Researcher: The starting design is a nanobody against an allene oxide cyclase barrel-like domain-containing protein from Streptomyces.

Target: MKETPVTPTRVTPRPPATFTLTGTFELTDGVVGDDAGGCKGGDGYDDIFEGTAVTVYDAAGTVVATGYLGDSTREGGTCRFSVSVGGVPTGRGFYKVEVSHRGTVQLTEAQARAGLFGASLG

Starting binder: QLQLVESGGGLVQAGGSLRLSCTASGSAYAMGWFRQGPGKEREFVAVIITGESYIYYVDSVKGRFTISRDNAKNTLYLQMNSLKSEDTAVYYCAAFGVDGFTIQTYWGKGTRVTVSS

Computed backbone of the complex, before any changes:
């Protein structure tokens, strides 16, 4: 968790090596209810549901972290999923985030650290 | 077109406080503050994500600055306490929207904050 400073010469611990990338993914077409009170994709979008893979790439195209679509909320014709991907390394310049195989969203490190991931499919 | 109007900038002595406001012409997925100091690139200060109630700050302002939003007025605030000379900058309100797989950023014109010693 935290490191206790050493006295009298304090060597500051290295900056955190990772952060959690957060955001939102919306499906706006083909939305159906799931059996658990949430929502998911129907025909043509059957890859979009709670638990769908989320992949984070660095600028070189290397996979640096993975996670999943979280809780879903249906509002009208829209299904909104939370996104939370832990263990994303700092210091990579920019990141690309992909839900399932649906294409990437590019984020600066500042945007990624600030929870600004967002995408809308439909 | 989302429009953002900042106010509240000015001259303040080090150690003082200032409150910035930003009124948006409509709603946005997220809103935040950036700043650009003399000879520097525009840098992130704070963001609030309305739907998720997440708030993030750059480390250099944690504990001194507080971001907040009045959703009924579409107004974003930045309370700046314990101001330091390095906080001198033009402060920009920003709003973020999602258009498919692209994050769109809308900028205000900025409001100048000068911290004197």
């Amino acid at each position: 968790m935290k490191e206790t400073p050493v006295t009298p010469t304090r060597v500051t611990p290295r900056p955190p090596a990772t952060f959690t990338l957060t955001g939102t993914f919306e499906l706006t077409d083909g939305v159906v209810g799931d059996d658990a009170g949430g929502c998911k994709g129907g025909d043509g979008y059957d890859d979009i549901f709670e638990g769908t893979a989320v992949t984070v790439y660095d600028a070189a195209g290397t996979v640096v972290a993975t996670g999943y679509l979280g809780d879903s909320t249906r509002e009208g014709g829209t299904c909104r999923f939370s996104v939370s991907v832990g263990g994303v390394p700092t210091g990579r310049g920019f990141y690309k985030v992909e839900v399932s195989h649906r294409g990437t969203v590019q984020l600066t490190e500042a945007q990624a650290r600030a929870g600004l991931f967002g995408a809308s499919l439909g | 077109q989302l429009q953002l109007v900042e106010s509240g900038g000015g001259l303040v002595q080090a150690g003082g406080s200032l409150r910035l406001s930003c009124t948006a012409s409509g709603s946005a997925y997220a809103m935040g503050w950036f700043r650009q100091g003399p000879g520097k690139e525009r840098e992130f200060v704070a963001v609030i994500i309305t739907g998720e109630s997440y708030i993030y700050y750059v480390d250099s302002v944690k504990g001194r600055f507080t971001i907040s939003r009045d959703n009924a007025k579409n107004t974003l605030y930045l309370q700046m306490n314990s101001l330091k000379s390095e906080d001198t900058a033009v402060y920009y309100c920003a709003a973020f929207g999602v258009d498919g797989f692209t994050i769109q950023t809308y900028w205000g014109k900025g409001t100048r904050v000068t911290v004197s010693s």

How does it sit?

Modeller: All structures and binding outcomes here are computed predictions, with no assay behind them. Numbering runs sequentially along each chain, not by an antibody scheme. The binder's Phe101 lies among target Phe25, Arg102, Gly103, Val105, Ala119 and Leu121, while its Gly100 forms a backbone-to-backbone hydrogen bond with target Ser120. Nearby, binder Phe96 rests on target Leu116, binder Val98 on target Gly118 and Ala119, and binder Ile103 on target Val105 and Leu107. Binder Phe44 and Tyr56 meet target Ala114, and binder Tyr29 hydrogen-bonds to the backbone of target Phe117.

Researcher: Would G51F/D99R be worth keeping for predicted binding?

Modeller: Yes, predicted binding improves, and this candidate becomes the parent sequence on which further substitutions are made. Binder Phe51 reaches target Arg80, where glycine has no side chain to offer, and binder Phe44 and Tyr56 pick up target Leu116 and Arg113, respectively. Neither aspartate nor arginine at binder position 99 makes a lasting contact. A ring against arginine is a plausible benefit, but the two substitutions' effects cannot be separated.

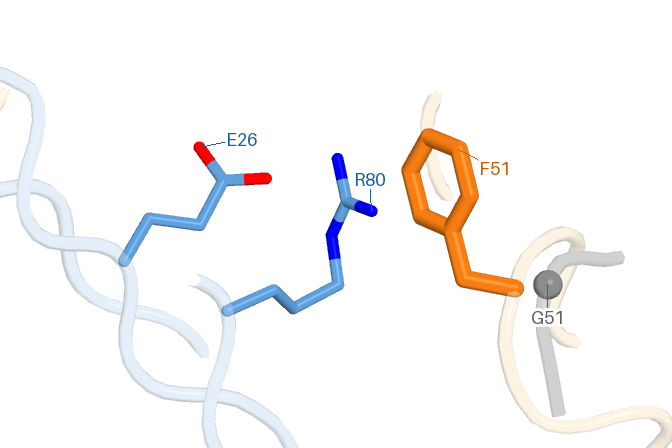
Binder G51F beside target Glu26 and Arg80, with the old side chain gray, the new one orange and target residues blue. The close-ups each come from a single predicted structure, whose polar contacts are dashed; some don't hold up in repeat predictions, and the text doesn't count them.

Researcher: Is F51L/V98A expected to bind more weakly than the parent sequence, or more strongly?

Modeller: Probably neither; they are predicted to be roughly equal, so the parent sequence stays. Binder Leu51 still meets target Arg80, while Ala98 in the binder touches target Ala119 and Ser120 instead of Gly118 and Ala119. Binder Tyr29 gains target Thr24, Phe117 and Gly118, which may compensate for the smaller side chains.

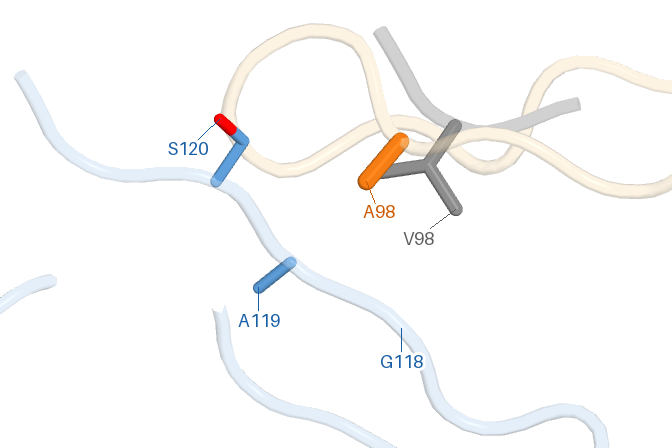
Binder V98A beside target Gly118, Ala119 and Ser120.

Researcher: Does V98P weaken or strengthen modelled binding?

Modeller: It weakens modelled binding greatly and is dropped. Proline touches target Gly118 and Ala119 just as valine does. Binder Phe44 loses target Leu116, but that also happens in the previous, neutral candidate, so the contacts explain little. Proline restricts the backbone and lacks an amide hydrogen, which may suit this loop poorly.

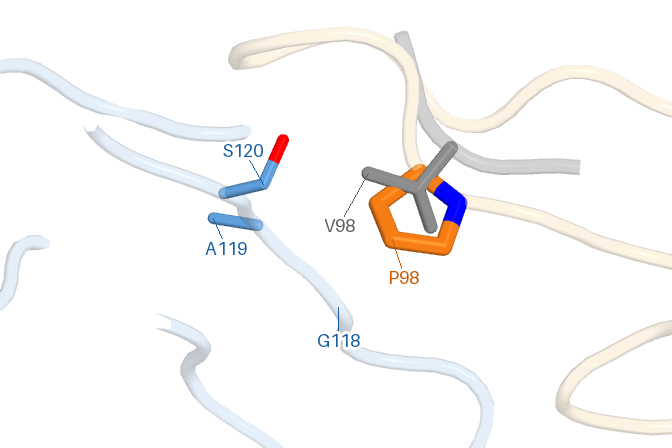
Binder V98P with target Gly118, Ala119 and Ser120.

Researcher: Does Y54V strengthen or weaken the predicted complex?

Modeller: It weakens the predicted complex, so tyrosine stays. Binder Tyr54 lies against Gly115 in a target loop, and the shorter valine apparently cannot reach. Binder Tyr56 gives up target Arg113 for Gly115 and a hydrogen bond to Thr22, but these gains seem insufficient.

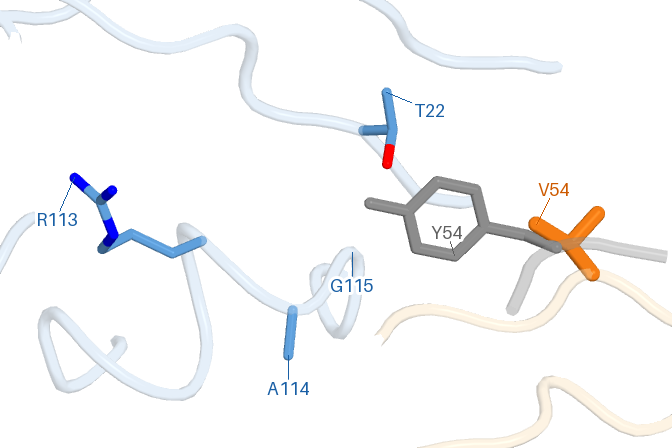
Binder Y54V near target Thr22, Arg113, Ala114 and Gly115.

Researcher: If F51Y/Y56Q were adopted, would it be worth keeping?

Modeller: No, computed binding declines. Binder Tyr51 fails to hold phenylalanine's contact with target Arg80, and binder Gln56 keeps target Ala114 but loses Arg113. Two contacts between rings and arginines disappear together, so either substitution could be responsible.

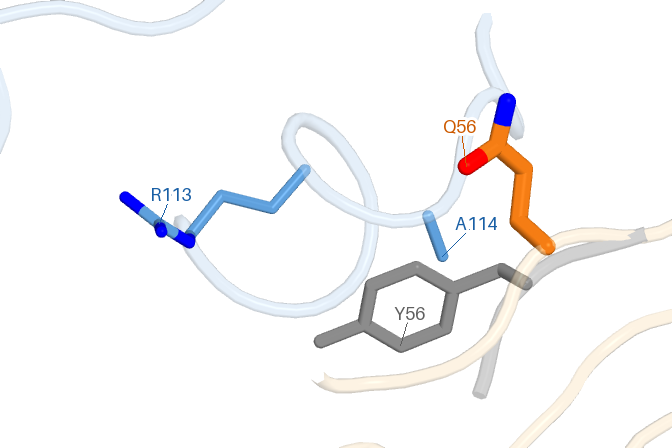
Binder Y56Q beside target Arg113 and Ala114.

Researcher: Would the V47N candidate be predicted to bind more weakly or more strongly?

Modeller: More weakly, by the prediction, and it is set aside. Binder Val47 sits against target Ala114 and Leu116. Asparagine replaces that packing with a hydrogen bond to the backbone of target Ala114. A polar group must shed water to bind, so the new bond may not repay the lost nonpolar contact.

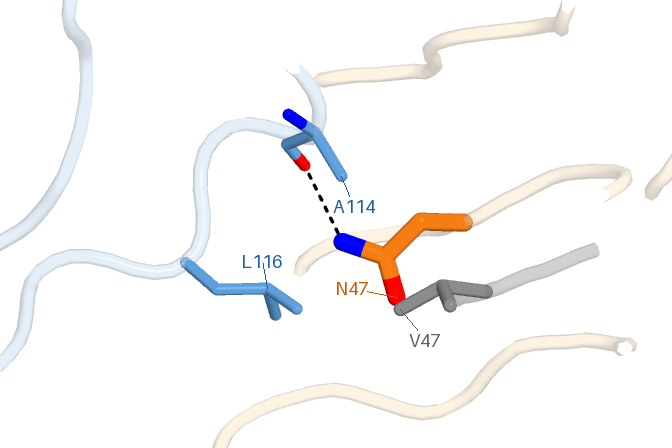
Binder V47N with target Ala114 and Leu116.

Researcher: Does F51Q/F96M weaken or strengthen predicted binding?

Modeller: It weakens predicted binding severely and is not kept. In the parent sequence, Phe51 meets target Arg80 and Phe96 meets target Leu116. With both rings replaced by flexible chains, the binder cannot be placed reliably, so there are no new contacts to interpret and neither substitution can be singled out.

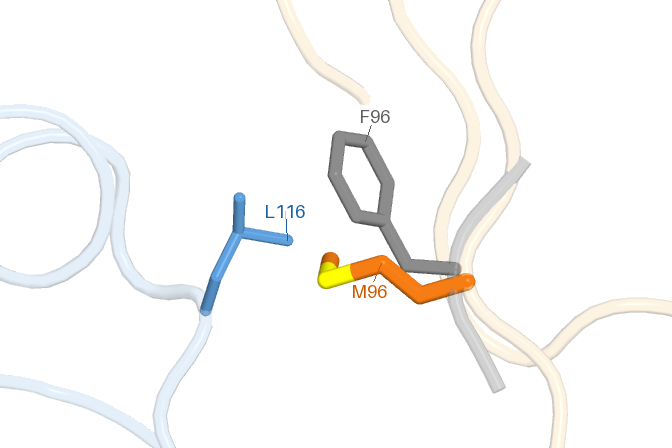
Binder F96M near target Leu116, with the variant laid onto the parent sequence's pose.

Researcher: What does G100N do to the modelled complex?

Modeller: It leaves the modelled complex much weaker, so glycine remains. Binder Gly100 pairs its backbone with Ser120 on a target strand, whereas the asparagine candidate has no dependable binding arrangement. This close approach may require glycine's small size or unusual backbone freedom.

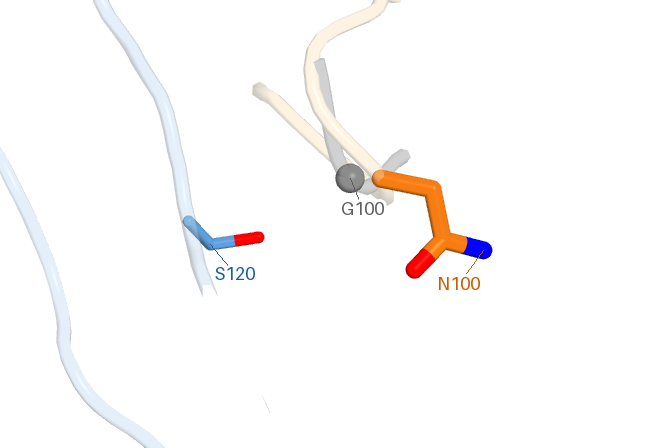
Binder G100N beside target Ser120.

Researcher: Would Y54L be worth adopting?

Modeller: No, expected binding falls. Leucine loses tyrosine's contact with target Gly115, and binder Tyr56 and Phe44 lose target Arg113 and Leu116, respectively. Since valine also falls short, hydrophobicity alone seems inadequate here; tyrosine's reach or flat ring may matter.

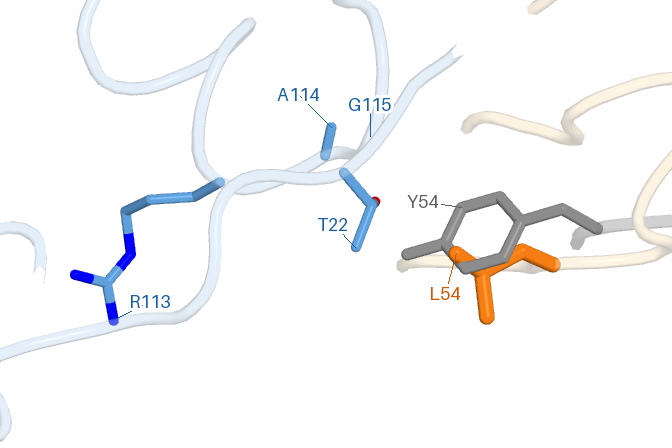
Binder Y54L near target Thr22, Arg113, Ala114 and Gly115.

Researcher: Is I49N expected to bind more weakly than the parent sequence, or more strongly?

Modeller: Far more strongly in the prediction, and it becomes the parent sequence. Binder Ile49 only grazes target Ala114, Gly115 and Leu116, and Asn49 has no persistent contact, so direct contacts do not explain the gain. Elsewhere, binder Tyr29 gains target Phe117 and Gly118, binder Tyr54 gains target Thr22, and binder Ile103 loses target Leu107. Removing a bulky, branched side chain perhaps lets its neighbours settle closer.

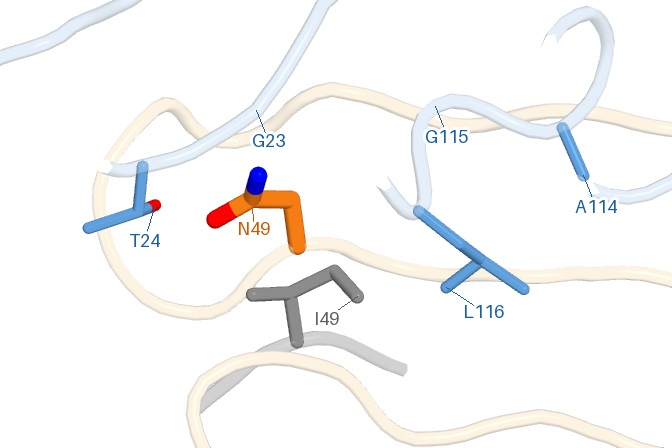
Binder I49N near target Gly23, Thr24, Ala114, Gly115 and Leu116.

Researcher: Does E52I weaken or strengthen computed binding?

Modeller: It strengthens computed binding and joins the parent sequence. Binder Glu52 has no stable partner, whereas isoleucine lies against Gly23, Thr24 and Ser82 on the target's strands. Binder Phe101 also gains target Thr104, and binder Ile103 regains target Leu107. These small, uncharged strand residues probably accommodate a nonpolar side chain more readily than a charge that prefers water.

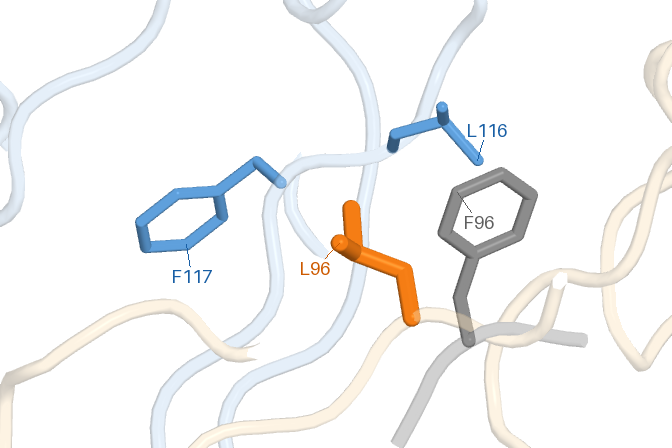
Binder F96L near target Leu116 and Phe117.

Researcher: That substitution pair, Y56I/F96L, comes just before E52I, on the parent sequence containing I49N. Does it strengthen or weaken that predicted complex?

Modeller: It weakens the predicted complex sharply and is not carried forward. Binder Tyr56 covers target Arg113 and Ala114, and binder Phe96 covers target Leu116. Without both rings, no trustworthy pose emerges. Lost aromatic surface is a possible cause, though each substitution's share is unknown. E52I is therefore made with both rings in place.

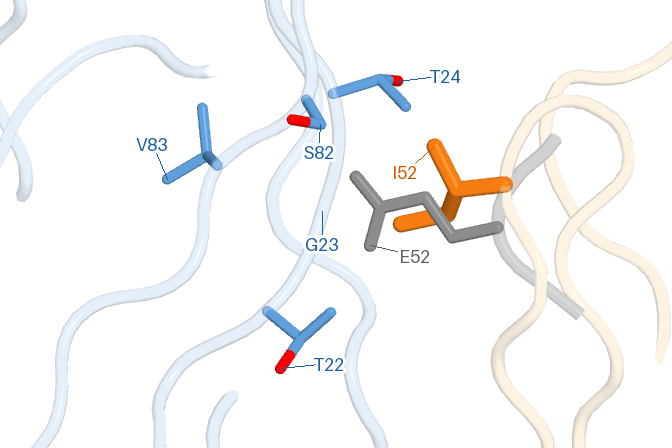
Binder E52I beside target Thr22, Gly23, Thr24, Ser82 and Val83.

Researcher: With E52I in the parent sequence, would F51S be worth keeping?

Modeller: No, predicted binding declines. Binder Phe51 rests on target Arg80, while serine merely brushes target Thr24 and Arg80. Binder Asn49 gains a hydrogen bond to the backbone of target Gly115, but binder Tyr29 loses packing against target Phe117. This single substitution suggests that a large nonpolar side chain at binder position 51 contributes in its own right.

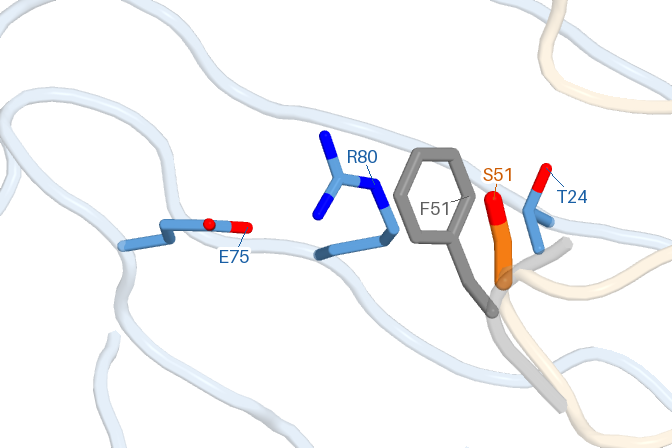
Binder F51S near target Thr24, Glu75 and Arg80.

Researcher: Would V47I/Y56I be predicted to bind more weakly or more strongly?

Modeller: Weaker binding is expected, so the parent sequence stands. Binder Ile47 preserves valine's contact with target Leu116, but binder Ile56 holds only target Ala114, losing Arg113. Binder Phe44 also comes away from target Ala110, Gln111 and Leu116. Either substitution might disturb the fit along this target helix.

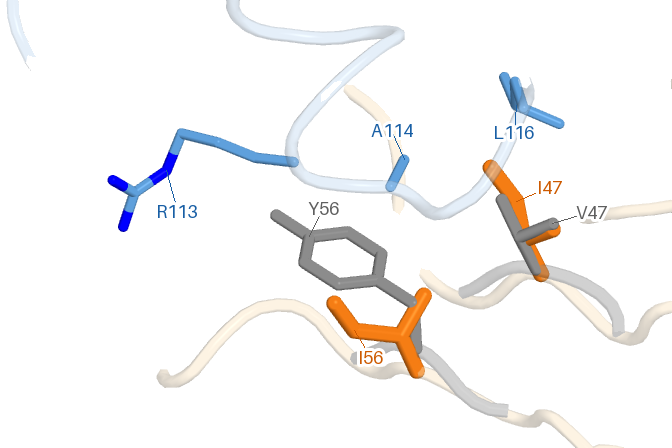
Binder V47I/Y56I with target Arg113, Ala114 and Leu116.

Researcher: Does G100V weaken or strengthen modelled binding?

Modeller: It weakens modelled binding greatly and is discarded. The backbone hydrogen bond to target Ser120 disappears, valine finds no lasting contact, and binder Phe101 loses target Thr104. Both a polar and a nonpolar replacement fare badly, suggesting a need for glycine itself.

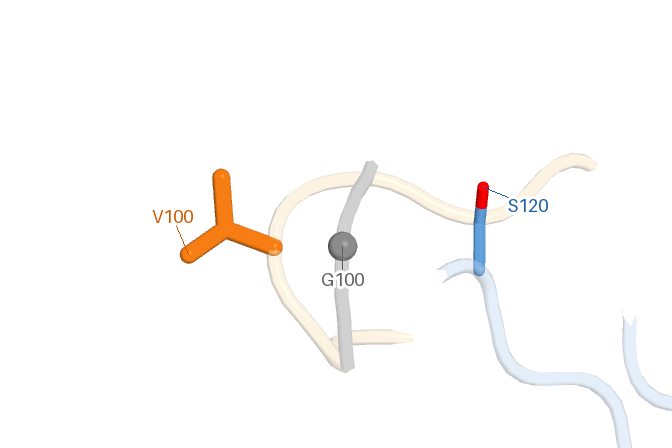
Binder G100V beside target Ser120.

Researcher: Does N49S strengthen or weaken the predicted complex?

Modeller: Neither; predicted binding is about level, and asparagine stays. In this parent sequence, Asn49 lightly touches target Thr24 and Gly115, while serine skims only the latter. Binder Ile52 loses target Thr24 and binder Tyr54 loses target Ala114 at little apparent cost. That fits the idea that removing isoleucine matters more than any particular asparagine contact.

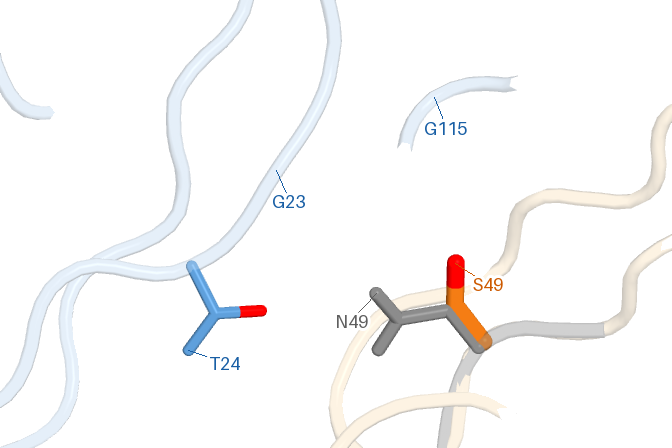
Binder N49S near target Gly23, Thr24 and Gly115.

Researcher: If F101G were adopted, would it be worth keeping?

Modeller: No, computed binding drops steeply. Binder Phe101 fills a site lined by target Phe25, Arg102 through Val105, Ala119 and Leu121. Glycine gives that up for a backbone hydrogen bond with target Gln106, and binder Gly100 loses its bond to target Ser120. The ring probably both buries nonpolar surface and positions the loop.

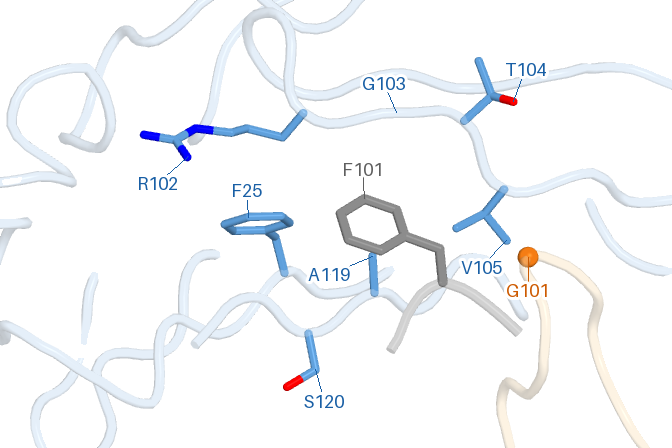
Binder F101G among target Phe25, Arg102, Gly103, Thr104, Val105, Ala119 and Ser120.

Researcher: Which design comes out best overall?

Modeller: The one carrying I49N/G51F/E52I/D99R, predicted to bind far better than the start, with a confidently modelled interface.

Final binder: QLQLVESGGGLVQAGGSLRLSCTASGSAYAMGWFRQGPGKEREFVAVINTFISYIYYVDSVKGRFTISRDNAKNTLYLQMNSLKSEDTAVYYCAAFGVRGFTIQTYWGKGTRVTVSS

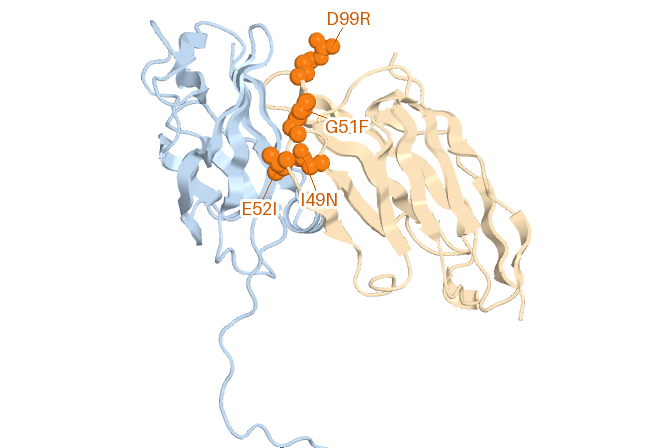
The whole final complex, with the target pale blue, the binder pale orange and side chains that differ from the start as orange spheres.

Researcher: What does this target want from a binder?

Modeller: The predictions favor a binder loop with Phe101 in the largely nonpolar site and Gly100 pairing with target Ser120. Around the target's Arg113 to Leu116 stretch, they favor the binder's nonpolar Val47 and aromatic Tyr54, Tyr56 and Phe96, although the last two are changed only alongside other substitutions. They also favor a large hydrophobic residue at binder position 51 against target Arg80, isoleucine at binder position 52, and a small polar residue at binder position 49.

In the binder, they argue against proline at 98, a side chain at 100, stripping the ring from 54 or 101, and trading nonpolar packing at 47 for a hydrogen bond.